# Nanobody mutations against a ribosomal subunit interface protein

A phenylalanine on a β-strand marked the site studied on this target, a ribosomal subunit interface protein from Chitinophagales. Leucine and methionine side chains lay nearby, with polar and charged residues around them. No laboratory experiment was performed, and all structures and binding outcomes were computed.

Target sequence: MDIIIQSLGFKASDHLEGYIREKLGKLNPSEHVIRANVMLFQGPNRSTPNDYCEIRLEVPGNDHFVKEQSTQFEQSVDSAVNKLQQMLRKQKEKQVDHFQGRHN

Starting nanobody: QVQLQESGGGLVQAGGSLRLSCAASGSVKRIYATEWDRQAPGKQRELVATIMNFGQTDYADSVKGRFTISRDNAKNTVYLQMNSLKPEDTAVYYCNAFIVLSNGNAGWYWGQGTQVTVSS

Modelled complex:
Amino acid sequence: MDIIIQSLGFKASDHLEGYIREKLGKLNPSEHVIRANVMLFQGPNRSTPNDYCEIRLEVPGNDHFVKEQSTQFEQSVDSAVNKLQQMLRKQKEKQVDHFQGRHN
Amino acid sequence: QVQLQESGGGLVQAGGSLRLSCAASGSVKRIYATEWDRQAPGKQRELVATIMNFGQTDYADSVKGRFTISRDNAKNTVYLQMNSLKPEDTAVYYCNAFIVLSNGNAGWYWGQGTQVTVSS
């Protein structure tokens, strides 16, 4: 899996980039993921959780998109990766159900 | 520097259409996340439409199916196509966008607003 990280309007620390790569590397199944495109930016509303993480996950057949926001980028990354993991599980379950339905 | 300017507002009959433009001027490299808000007299400002960094769109329930947001980075412009307009769509419409400049600086920019009036 290729991982591309863009920090819009700031320079992400080595710790934050390493955190993102570690979390994405634990996606299961990660070998079916072609690329993860990560954008980090702060939103327009300074009075609420404002550290945004958007991820486009490129998998064969379709892409998955998530957007999460929190008081810290690491938390937004955690939430985004957790949702991507759920999407990958649901896609895998649909493929299994469709295949079994065809044979039945 | 960089400024956002809304245009395309005006007076239109109910059932009509308008296309709002939000143009960024200056040394713009790229427009990213963009929102259209609106505010009617005596009402709170409300989010109408969003286009996110990867192009995903979202809409308020009150405009879903009638409004379409789009982005043209070649023209540094974001659009709001408004169809099947109703009197309750009457408001000042604002665009807000995250813009990356040619020098690499980036941040949110806000427009001045454009009036949309829908008559019966």

Numbering is sequential along each chain and follows no antibody scheme. That phenylalanine is target F41. Every mutation was made in the binder, and each variant was built on and compared with the incumbent, the best design up to that point.

## 1. A106->P

A106, in CDR3, only grazed target L8 and G9. Proline was predicted to be strongly deleterious. It made the same marginal contacts, while binder N53 lost a hydrogen bond to target E54 and its packing on target E54 and F41. The constrained backbone may have shifted the binder's seating.

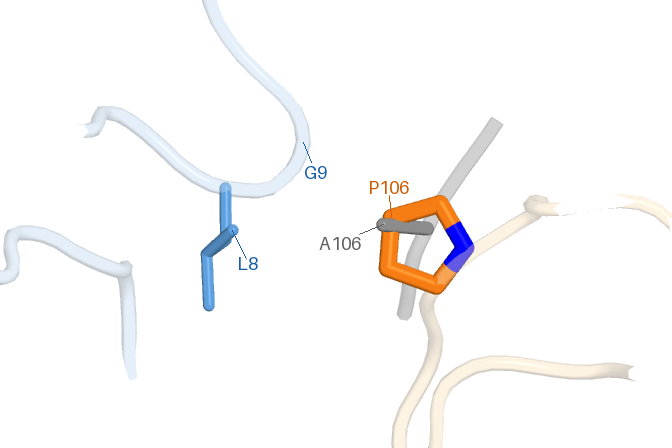
A106->P near target L8 and G9, with the old side chain gray, the new one orange and target residues blue. Each close-up shows one of several predicted models, with close polar atoms joined by dashes; the text follows the consensus of the predictions, so the two can differ.

## 2. Y32->I and E35->D

In CDR1, Y32 packed against target L8 and M39, and E35 just reached target P44. The variant scored far below the incumbent. I32 added contact with target F41 and D35 remained peripheral, but binder N53 lost its hydrogen bonds to target E54. That loss may have contributed, though neither mutation was isolated.

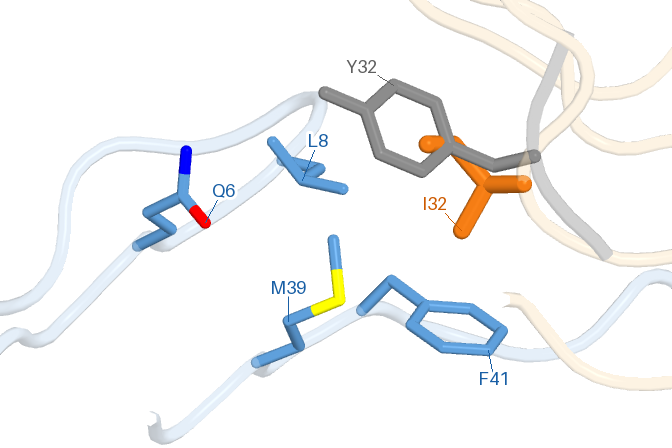
Y32->I with target L8, M39 and F41.

## 3. W108->Y

W108, in CDR3, lay against target G43 and P44 and hydrogen-bonded to the backbone of target Q42. The calculation disfavored tyrosine. Y108 kept the packing but lost the bond, suggesting that its hydroxyl could not stand in for the indole NH.

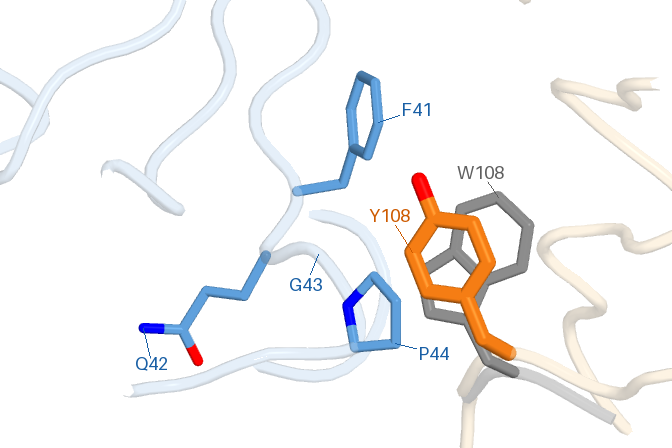
W108->Y with target F41, Q42, G43 and P44.

## 4. N53->P

N53, in CDR2, contacted target M39, F41 and E54, hydrogen-bonding to E54 through both backbone and side chain. Proline was predicted to be beneficial, and this variant became the incumbent.

P53 gave up the bonds but stayed against target M39 and F41. Binder M52 gained packing on target F41 and Y52, while binder F98 lost touch with F41. A compact nonpolar ring probably suited this hydrophobic patch and may have stiffened the loop.

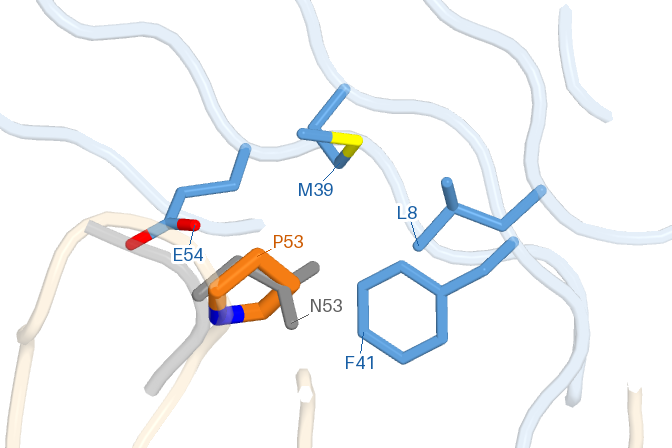
N53->P with target L8, M39, F41 and E54.

## 5. Y32->L and F54->M

Y32 rested on target L8 and M39. F54, in CDR2, spanned target N37, V38, M39, E54, I55, R56 and F65, and its backbone hydrogen-bonded to E54. The calculation strongly disfavored the pair.

L32 only brushed target L8, and M54 lost target N37, V38 and F65. Salt bridges from binder E35 and D37 to target R46 also disappeared. Removing both aromatic rings probably left the surface poorly covered.

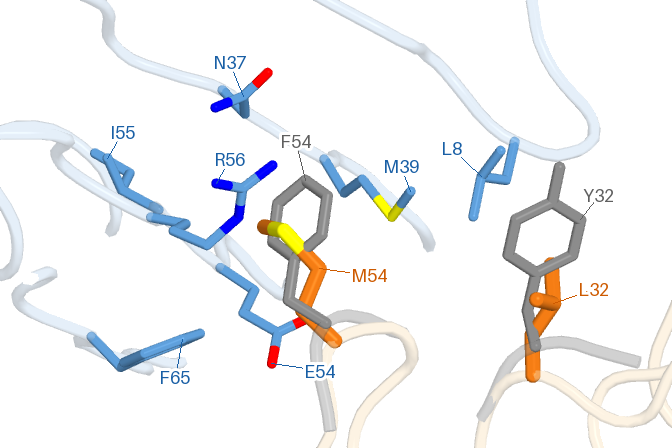
F54->M and Y32->L with target L8, N37, M39, E54, R56 and F65.

## 6. F54->L

F54, with its broad contact across the target strands, was next changed alone. Leucine scored below the incumbent. L54 kept the backbone hydrogen bond but no longer reached target V38, R56 or F65. Hydrophobicity alone seemed insufficient without the reach of a flat ring.

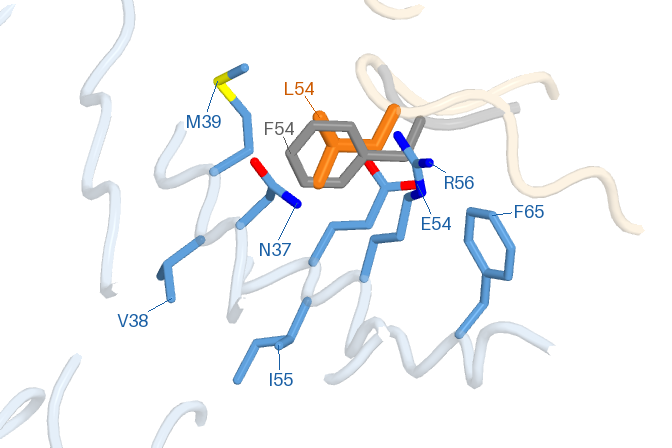
F54->L with target N37, V38, M39, E54, I55, R56 and F65.

## 7. F98->L

F98, in CDR3, packed against target L8. Leucine was predicted to be neutral and was not retained at this step. L98 touched both target L8 and F41, so an aliphatic side chain apparently served as well as a ring.

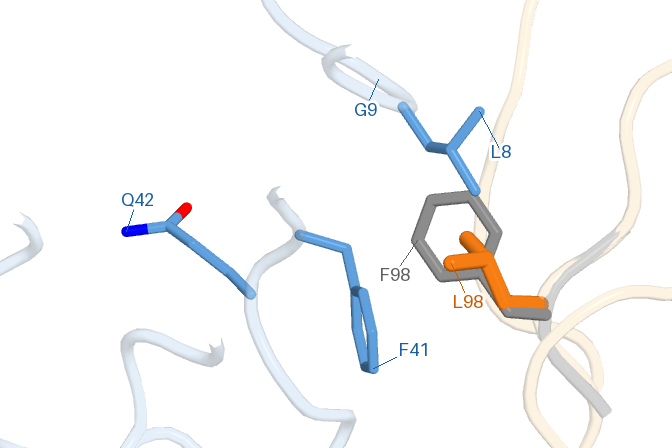
F98->L with target L8, G9, F41 and Q42.

## 8. A33->F

A33, in CDR1, sat against target F41. The phenylalanine variant scored far below the incumbent. F33 reached no additional target residue, and the salt bridges from binder E35 and D37 to target R46 were lost. The space beside F41 was probably too tight for a large ring.

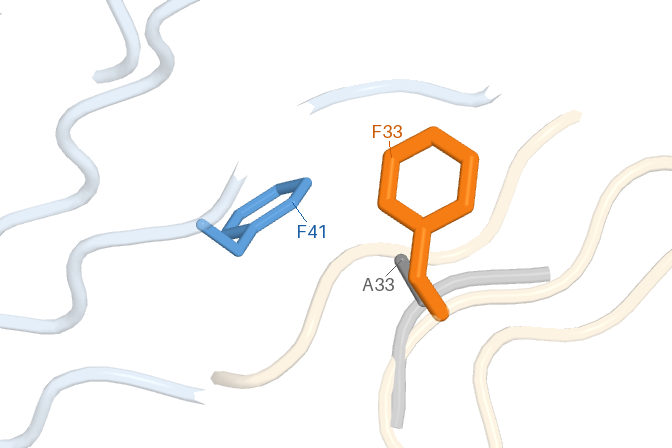
A33->F beside target F41.

## 9. D58->Y and F98->L

D58, in CDR2, formed a salt bridge with target K67, and F98 contacted target L8. The calculation favored this variant, and both mutations were carried forward.

Y58 packed against target K67, while L98 again touched target L8 and F41. Because F98->L had been neutral alone, the gain probably came from tyrosine or from the combination. A ring against the lysine's hydrocarbon chain may have been worth more than an ion pair, which competes with water.

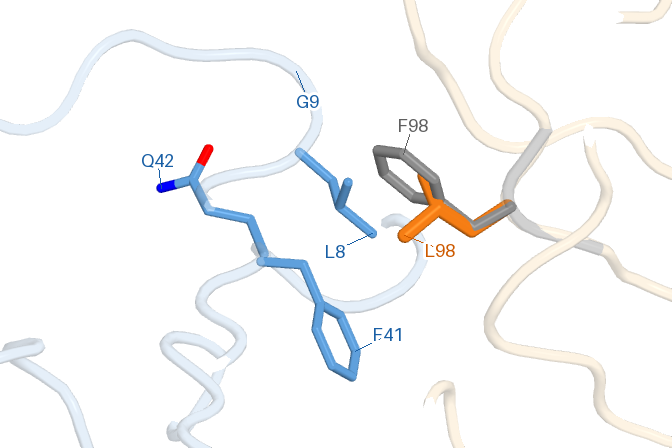
F98->L with target L8, G9, F41 and Q42.

## 10. E35->Y and P53->F

E35 lay against target P44, and P53 against target M39 and F41. Together the mutations were predicted to be strongly deleterious.

Y35 still contacted target P44, and F53 added target L8 and a backbone hydrogen bond to target E54. However, binder Y32 lost target M39 and binder F54 lost target V38. Added bulk at either position may have displaced these neighbors.

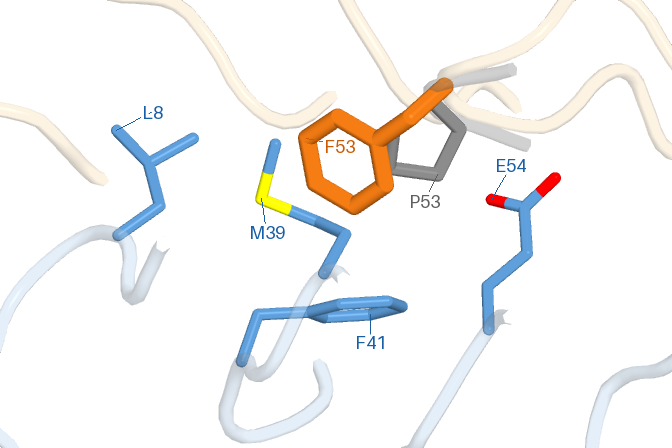
P53->F with target L8, M39, F41 and E54.

## 11. Y32->N and Y58->S

Y32 covered target L8 and M39, and Y58 lay against target K67. The double substitution was disfavored by the calculation. N32 kept only L8, and S58 scarcely reached K67. Small polar side chains presumably supplied too little packing surface, although their separate costs were unresolved.

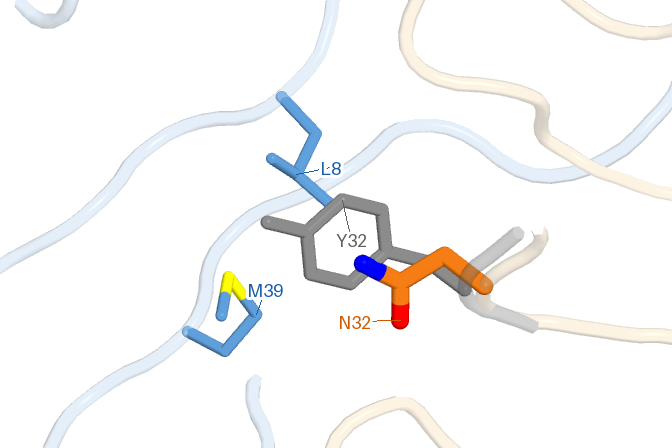
Y32->N with target L8 and M39.

## 12. E35->M and F54->D

E35 touched target P44, while F54 stretched across the strands from target N37 to F65. The variant scored far below the incumbent, and no reliable complex was modelled. Aspartate would remove the ring and bring a negative charge near target E54, a plausible cause that could not be separated from E35->M.

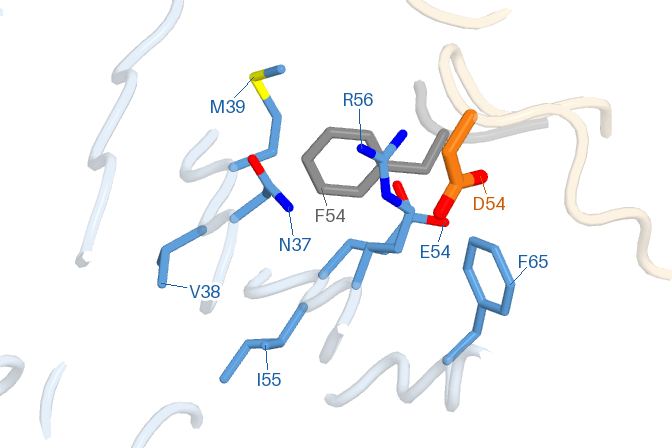
F54->D laid onto the earlier design's pose, with target M39, E54, R56 and F65.

## 13. Q56->L and W108->D

Q56, in CDR2, contacted target F65. W108 now packed on target F41 as well as G43 and P44, and still bonded to the target Q42 backbone. The predicted effect was strongly deleterious, and the binder's placement was uncertain. Aspartate offers neither the indole's surface nor its donor, but Q56->L may also have contributed.

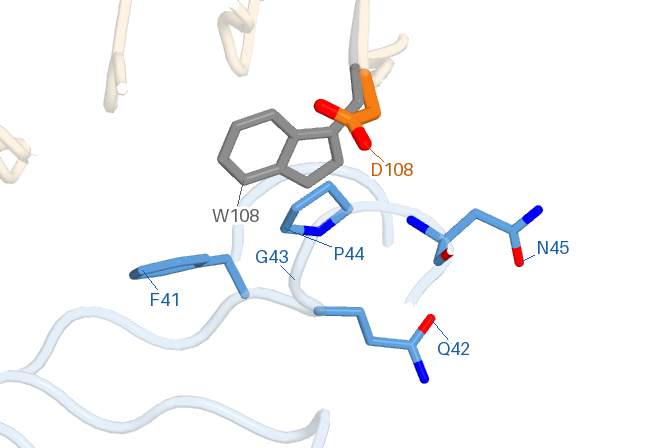
W108->D laid onto the earlier design's pose, with target F41, Q42, G43 and P44.

## 14. Q56->W

Q56 packed only against target F65. Tryptophan scored below the incumbent. W56 contacted target E54, F65, V66 and K67 and made a backbone hydrogen bond to E54, but binder Y58 lost its hold on K67. The larger ring may have gained its contacts at the expense of a more useful one.

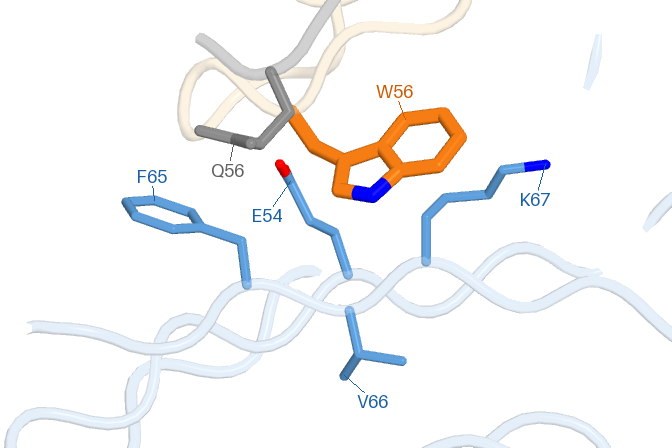
Q56->W with target E54, F65, V66 and K67.

## 15. W108->I

W108, which covered target F41, G43 and P44 and bonded to target Q42, was again changed alone. Isoleucine was strongly disfavored by the calculation. I108 retained G43 and P44 but lost F41 and the hydrogen bond, and binder Y32 lost target M39. Together with the tyrosine result, this suggested that both the indole's size and its donor mattered.

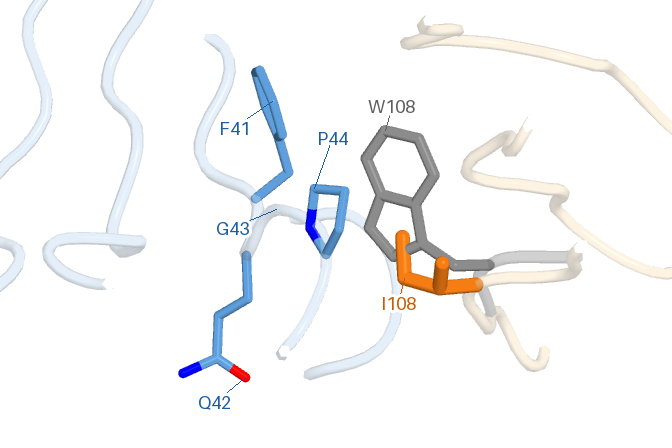
W108->I with target F41, Q42, G43 and P44.

## 16. E35->D and F54->Y

E35 contacted target P44, and F54 lay among target M39, E54, R56, F65 and their neighbors. Both mutations were chemically conservative. The variant scored far below the incumbent and yielded no dependable pose. The added hydroxyl may have fitted poorly, but E35->D had also appeared in disfavored variant 2, so the cause remained open.

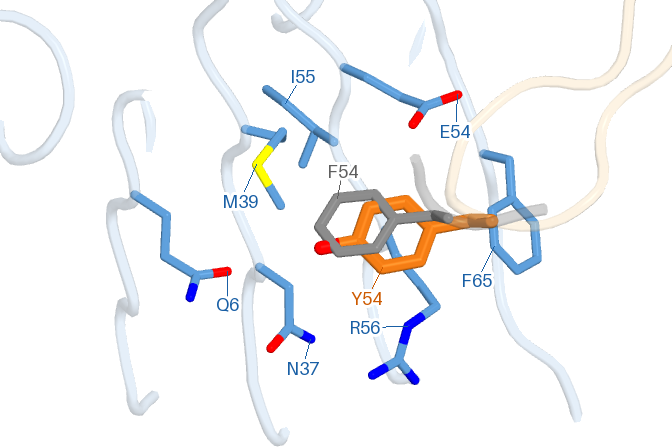
F54->Y laid onto the earlier design's pose, with target N37, M39, E54, R56 and F65.

## The final design and what the target favored

Variant 9 was the best design overall, carrying N53->P, D58->Y and F98->L. It scored far above the starting nanobody in the calculation, and its interface was modelled with confidence.

Final nanobody: QVQLQESGGGLVQAGGSLRLSCAASGSVKRIYATEWDRQAPGKQRELVATIMPFGQTYYADSVKGRFTISRDNAKNTVYLQMNSLKPEDTAVYYCNALIVLSNGNAGWYWGQGTQVTVSS

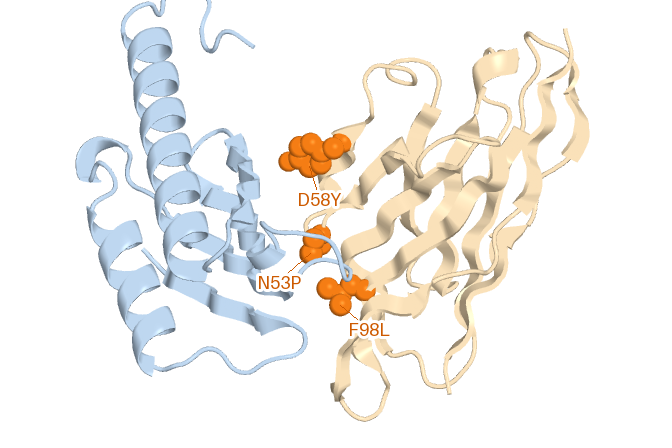
The final complex, with the target pale blue, the binder pale orange and side chains that differ from the start as orange spheres.

The predictions favored close nonpolar packing around target L8, M39 and F41. On the binder, this meant a small residue at 33, proline at 53, and leucine or phenylalanine at 98. Binder Y32 and M52 completed the patch, although Y32 was changed only in pairs and M52 was never varied.

Aromatic side chains were favored around that patch: binder F54 across the strands toward target R56 and F65, W108 against the target Q42–P44 turn with its backbone hydrogen bond, and probably Y58 against target K67.

The calculations argued against smaller side chains at binder 54 and 108, bulky rings at 33 and 56, and proline at 106. Every variant that replaced binder E35 was disfavored, though each carried a second mutation. Additional contacts did not guarantee a better prediction, and both favored variants gave up a polar interaction while gaining nonpolar packing.